Client: My starting design is a nanobody against a phage tail assembly protein from Rhizobium radiobacter. How does it sit?

Target: MRVDLDHPIIVAGRTLDAINVREPGRSAFEMIAAVSEPTQADTLNFVSRLSGLSVAAIRKLHPSDLARTGEAVSHELENARRRLRARKGLSS

Starting nanobody: EVQLVESGGGLVQAGGSLRLSCVASGIIASNNLMAWYRQPPGNERDWVATIKGGETSYADSVKGRFTVSRDNAKNTLYLQMNSLEPEDTATYYCWDFQYLIWGQGTLVTVSS

Co-folded model of the target and the binder:
Amino acid sequence: MRVDLDHPIIVAGRTLDAINVREPGRSAFEMIAAVSEPTQADTLNFVSRLSGLSVAAIRKLHPSDLARTGEAVSHELENARRRLRARKGLSS
Amino acid sequence: EVQLVESGGGLVQAGGSLRLSCVASGIIASNNLMAWYRQPPGNERDWVATIKGGETSYADSVKGRFTVSRDNAKNTLYLQMNSLEPEDTATYYCWDFQYLIWGQGTLVTVSS
Repeated sequence: MRVDLDHPIIVAGRTLDAINVREPGRSAFEMIAAVSEPTQADTLNFVSRLSGLSVAAIRKLHPSDLARTGEAVSHELENARRRLRARKGLSS
Repeated sequence: EVQLVESGGGLVQAGGSLRLSCVASGIIASNNLMAWYRQPPGNERDWVATIKGGETSYADSVKGRFTVSRDNAKNTLYLQMNSLEPEDTATYYCWDFQYLIWGQGTLVTVSS
């Protein structure tokens, strides 16, 4: 899922105006799902993992762009959850 | 687990006002980013407003008409919607960054 930033940021001397959030594989999904009581720092790490950006870069995002990026992460996690539940249902 | 429950939706005539509420069932950090989204019938979910700490942000389509606020003592996020128009018709969702969750939504229908 592509997120176009309303407020571009500078990362390592380059302008970033979009973030690509990927669907997690099983390993990444299970690692994230194992954290039942995430802190805000944990969630920043989840966003970092699925966007490919460092936590430092993510902390530079305007709050509106951070919200949109986090929602994209929620969407991709939900897609992975549905796909993995469907597979478990078929195999049992 | 933390759950978000939206309420306050309903049918209102154009030009009217509604206040939406979102109550969290667990403890959410007081400086956590929370947001409102809406999904018009047959369309994708769109960002409406964000609050983080005391800082607020709004989509251009709602600026000056909608106000997001938060009551940390009641664990509640609000959306005050004024000067409603038929294009504001949607299911409104509360969203929380810390848990990456949103609620089941509350329907707002604005009639002309």

Consultant: It covers a largely helical patch. In CDR3, F97 packs against target T43, L44, V47, L66 and G70, Q98 and Y99 reach the target's E37–P38 loop, and L100 lies on target T43 and G70. CDR1 and the framework add contacts around target Q40, P63 and A67. Numbering is sequential along each chain. Every structure and binding outcome here is a prediction, with no measurement behind it.

Client: Does N31->D in CDR1 weaken or strengthen the association?

Consultant: It is predicted to strengthen it, and becomes the running best. Both side chains hydrogen-bond to target Q40. A carboxylate may be the better acceptor, but the contacts alone don't explain the gain.

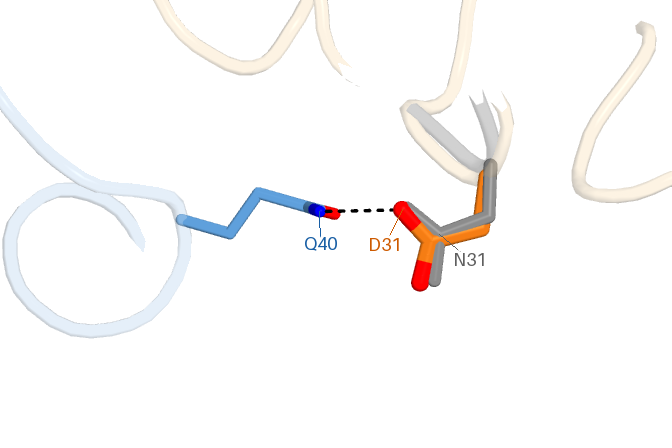
N31->D beside target Q40, with the old side chain gray, the new one orange and target residues blue. Throughout, dashed lines are the polar contacts of just the one model drawn; the text counts only contacts that most of the models share.

Client: What is your verdict on N32->D?

Consultant: Favourable; predicted binding goes up, so we keep it. Either residue only grazes target Q40, but binder Q98 now also packs on target T39, suggesting an indirect benefit.

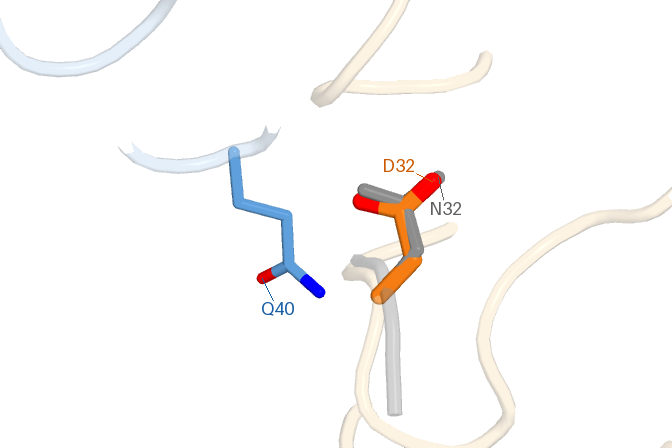
N32->D near target Q40.

Client: Which way does affinity move with D32->S + K52->L?

Consultant: Downward, in the prediction. S32 remains marginal, and L52 in CDR2 picks up target P63. However, binder T50 loses P63 and Q98 loses target T39, so the new contact may merely replace an old one. The running best stands.

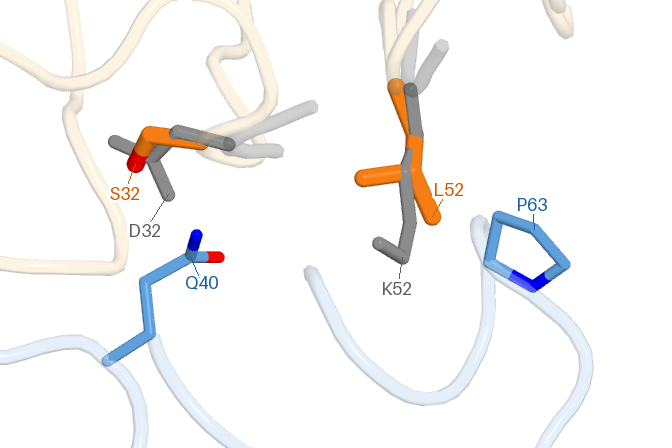
D32->S + K52->L with target Q40 and P63.

Client: Does F97->D + L100->Y weaken or strengthen binding?

Consultant: It greatly weakens predicted binding, leaving no reliable pose. Aspartate would put a charge into the mostly nonpolar patch that F97 fills, while tyrosine may crowd L100's place beside target T43 and G70. Either could be responsible.

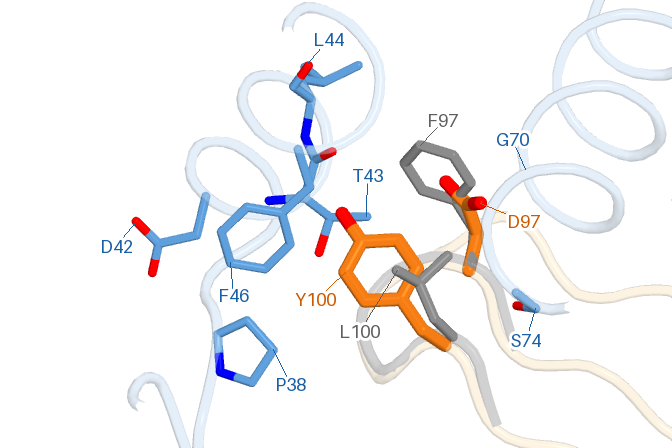
F97->D + L100->Y overlaid on the earlier pose, among target residues including T43, L44, G70 and S74.

Client: How would you judge F97->L + Q98->A?

Consultant: Very unfavourable; computed binding drops and the placement is uncertain. Leucine stays hydrophobic but lacks the ring's broad surface, and alanine cannot make Q98's side-chain hydrogen bond to the backbone of target P38. This pair doesn't separate those effects.

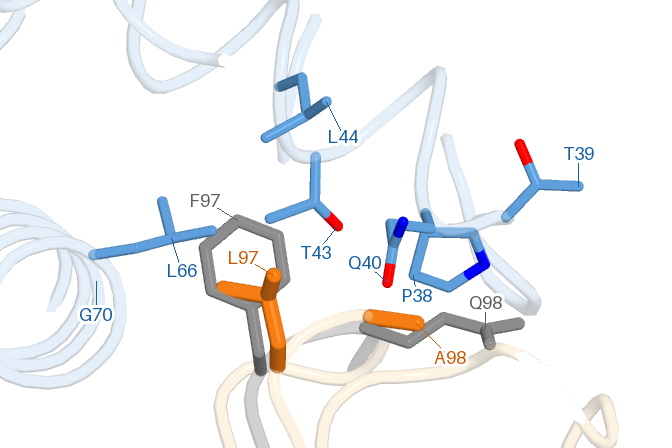
F97->L + Q98->A with target P38, T43, L44 and L66.

Client: Where does F97->S + Q98->S take affinity?

Consultant: Far downward, as modelled, again without a trustworthy pose. Two small polar side chains probably leave much of the surface from target P38 to L66 uncovered.

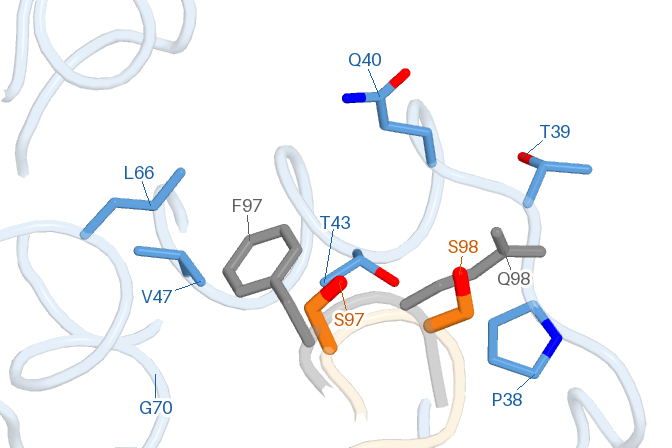
F97->S + Q98->S with target P38, Q40, T43 and L66.

Client: Is the association weaker or stronger with D32->T + L33->V?

Consultant: Much weaker, by prediction. T32 gains hydrogen bonds to target Q40, V33 keeps leucine's partners, target P63, L66 and A67, and some packing appears elsewhere. But binder D31 loses its bond to Q40, W95 its bond to target S74, and W47 its packing on target R68. Those losses may outweigh the gains.

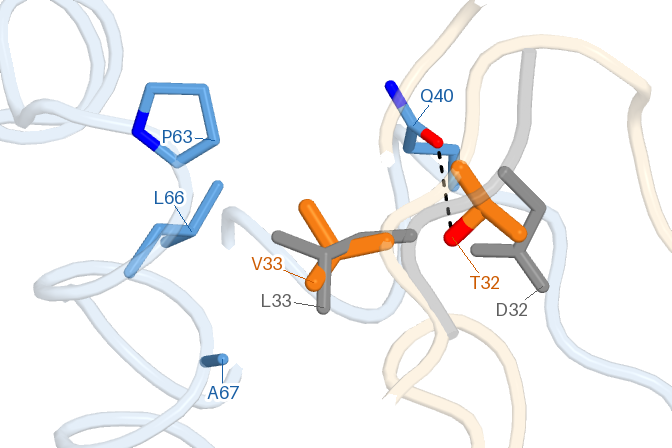
D32->T + L33->V with target Q40, P63, L66 and A67.

Client: What verdict does D31->Q + Q98->D get?

Consultant: Strongly unfavourable; expected binding falls, and no dependable pose emerges. Both original residues touch target Q40. Aspartate at 98 cannot donate a hydrogen bond to the target's P38 backbone and brings negative charge toward target E37, though the substitution at 31 may matter too.

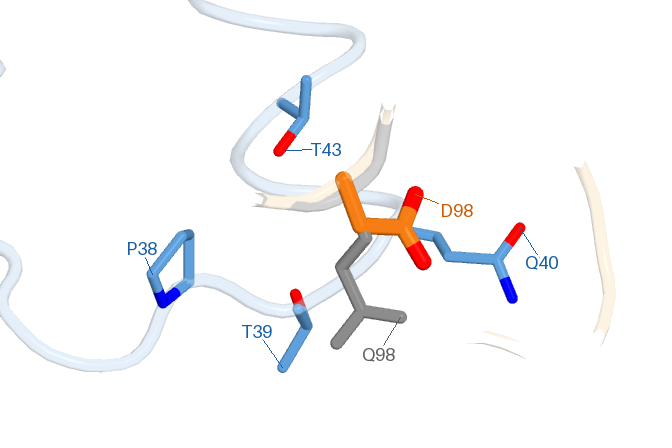
Q98->D overlaid on the earlier pose, beside target P38, T39, Q40 and T43.

Client: Which direction does affinity take with Q98->A + Y99->F?

Consultant: Upward, as computed, giving a new running best with a shifted pose. A98 gives up target P38 and Q40 but keeps T39 and the backbone hydrogen bond to T43. F99 packs on target E37 as well as P38. Binder L33 leaves target P63 and L66 and bonds to Q40 through its backbone, D31 loses Q40, and binder Y37 engages P63. Since A98 is tolerated here, F97->L looks the likelier culprit in the earlier pairing.

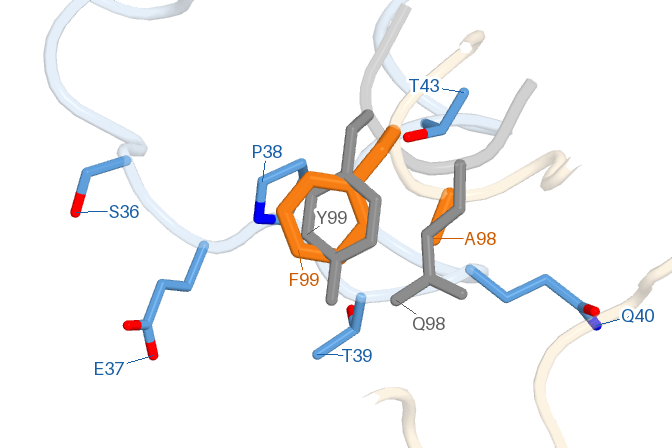
Q98->A + Y99->F with target E37, P38, T39 and T43.

Client: Does L33->Y + F99->Y loosen or tighten the association?

Consultant: It is predicted to tighten it, and both substitutions carry forward. Y33 trades the backbone bond to target Q40 for packing on target L66, perhaps because its longer side chain reaches across in the shifted pose. Binder K52 loses contact with Q40. Restored Y99 covers target E37 and P38 as phenylalanine did, so the contacts point toward position 33 without isolating it.

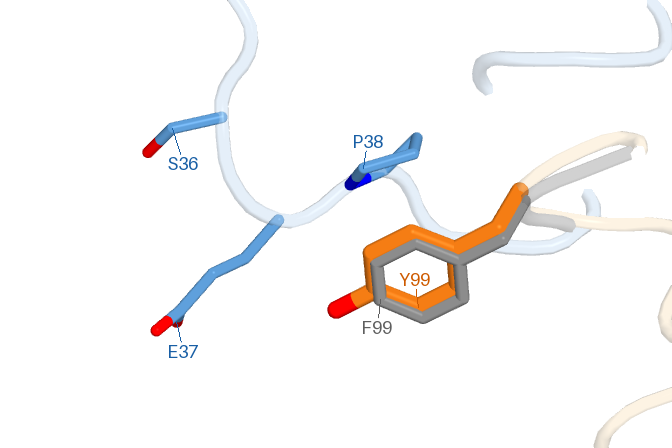
F99->Y beside target S36, E37 and P38.

Client: What is the verdict on F97->V?

Consultant: Very unfavourable; modelled binding drops, with no convincing pose. In the running best, F97 spans target Q40, T43, L44 and L66. Valine is hydrophobic but presumably too short to bridge them, and this time only one residue changes.

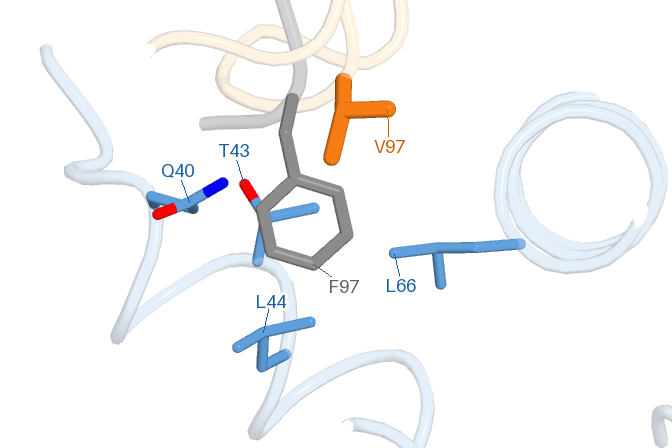
F97->V with target Q40, T43, L44 and L66.

Client: Which way does F97->R move affinity?

Consultant: Steeply downward in the prediction, and the pose is unresolved. Arginine has length, but burying its charge against target L44 and L66 would be costly. The site appears to need both bulk and nonpolar character.

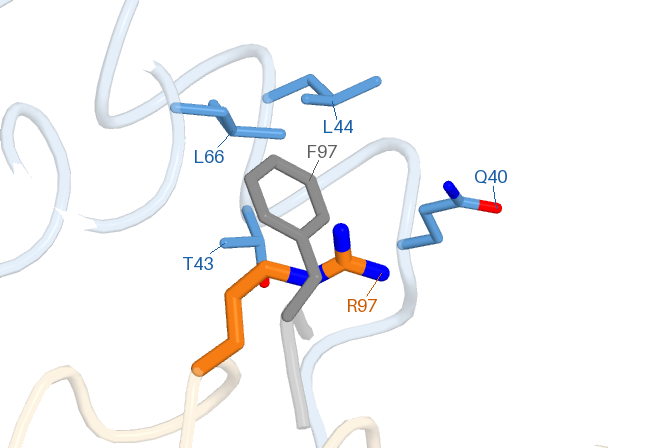
F97->R with target Q40, T43, L44 and L66.

Client: Does K52->R + Y99->K weaken or strengthen binding?

Consultant: It weakens predicted binding. R52, like the lysine, leaves a positive charge near target R59. K99 only skims target E37 and P38, where tyrosine packed, and forms no salt bridge with E37. Binder A98 gains target Q40, apparently too little to compensate.

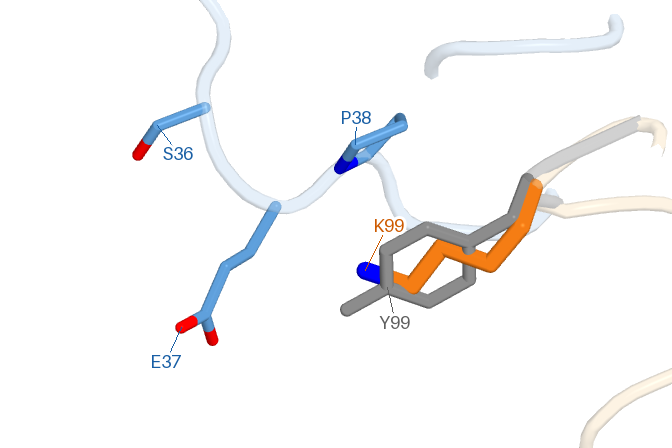
Y99->K beside target S36, E37 and P38.

Client: How do you rate Y33->F + L100->E?

Consultant: Strongly unfavourable; computed binding falls and the binder has no clear placement. Position 33 loses just a hydroxyl, whereas glutamate puts a charge where L100 packs on target T43 and V73. I suspect the glutamate, though the pair cannot prove it.

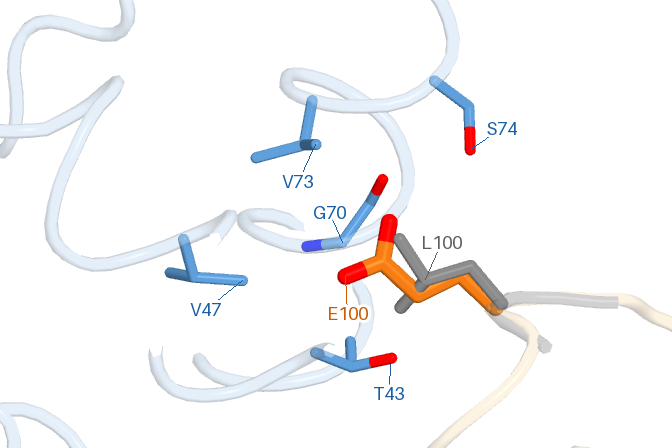
L100->E overlaid on the earlier pose, near target T43, V47, V73 and S74.

Client: Where does affinity go with D32->Q + Y99->S?

Consultant: Far downward, by prediction. Position 32 still hardly meets target Q40, while S99 only brushes target P38 and T43. Losing the ring's packing on target E37 and P38 is a plausible cause, consistent with the lysine design.

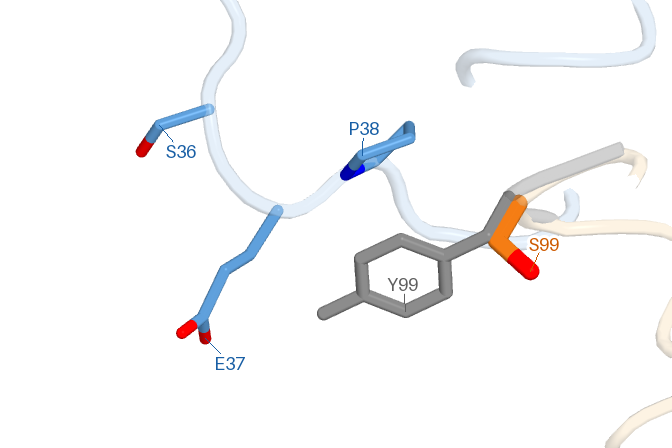
Y99->S beside target S36, E37 and P38.

Client: Does A98->P weaken or strengthen the association?

Consultant: It is predicted to weaken it greatly, with no credible pose. A98 packs on target T39 and hydrogen-bonds to target T43 through its backbone. Proline lacks a backbone NH and restricts the loop's shape, either of which could disrupt that arrangement.

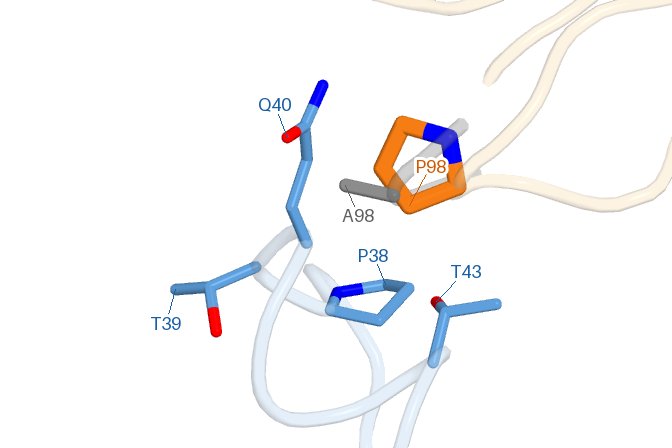
A98->P with target P38, T39, Q40 and T43.

Client: What verdict would you give I27->K + L100->V?

Consultant: Very unfavourable; expected binding goes down, without a reliable pose. I27 in CDR1 has only glancing contact with target E37, while L100 packs on target T43 and V73. Valine may fall short of them, although the lysine could contribute.

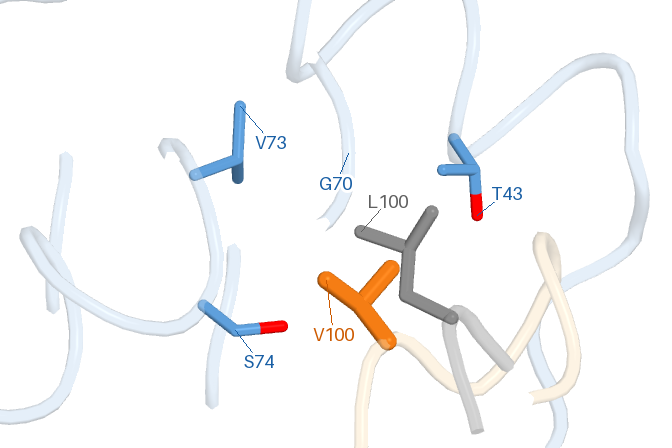
L100->V with target T43, G70, V73 and S74.

Client: Which design is best overall?

Consultant: The one carrying N31->D + N32->D + L33->Y + Q98->A. It is predicted to bind far better than the start, with a confidently modelled interface.

Final nanobody: EVQLVESGGGLVQAGGSLRLSCVASGIIASDDYMAWYRQPPGNERDWVATIKGGETSYADSVKGRFTVSRDNAKNTLYLQMNSLEPEDTATYYCWDFAYLIWGQGTLVTVSS

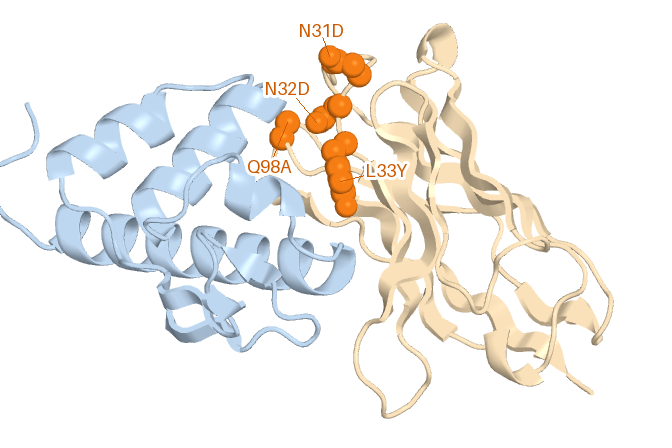
The final complex, with the target pale blue, the binder pale orange and side chains that differ from the start as orange spheres.

Client: So what does this target want from a binder?

Consultant: The predictions favour a largely hydrophobic CDR3: phenylalanine at 97 against target T43, L44 and L66, alanine at 98 with its backbone bonded to T43, an aromatic ring at 99 over target E37 and P38, and leucine at 100 on target T43 and V73. The evidence for 99 and 100 comes from paired substitutions.

In CDR1, they favour aspartates at 31 and 32, for unclear reasons, and tentatively tyrosine at 33 against target L66. Binder Y37, W47 and W95 pack around target P63 and A67, while R45 forms a salt bridge and W102 a hydrogen bond with target E71; none of these five is varied here.

They argue against smaller or charged residues at 97, proline at 98, and probably against losing the ring at 99 or replacing L100.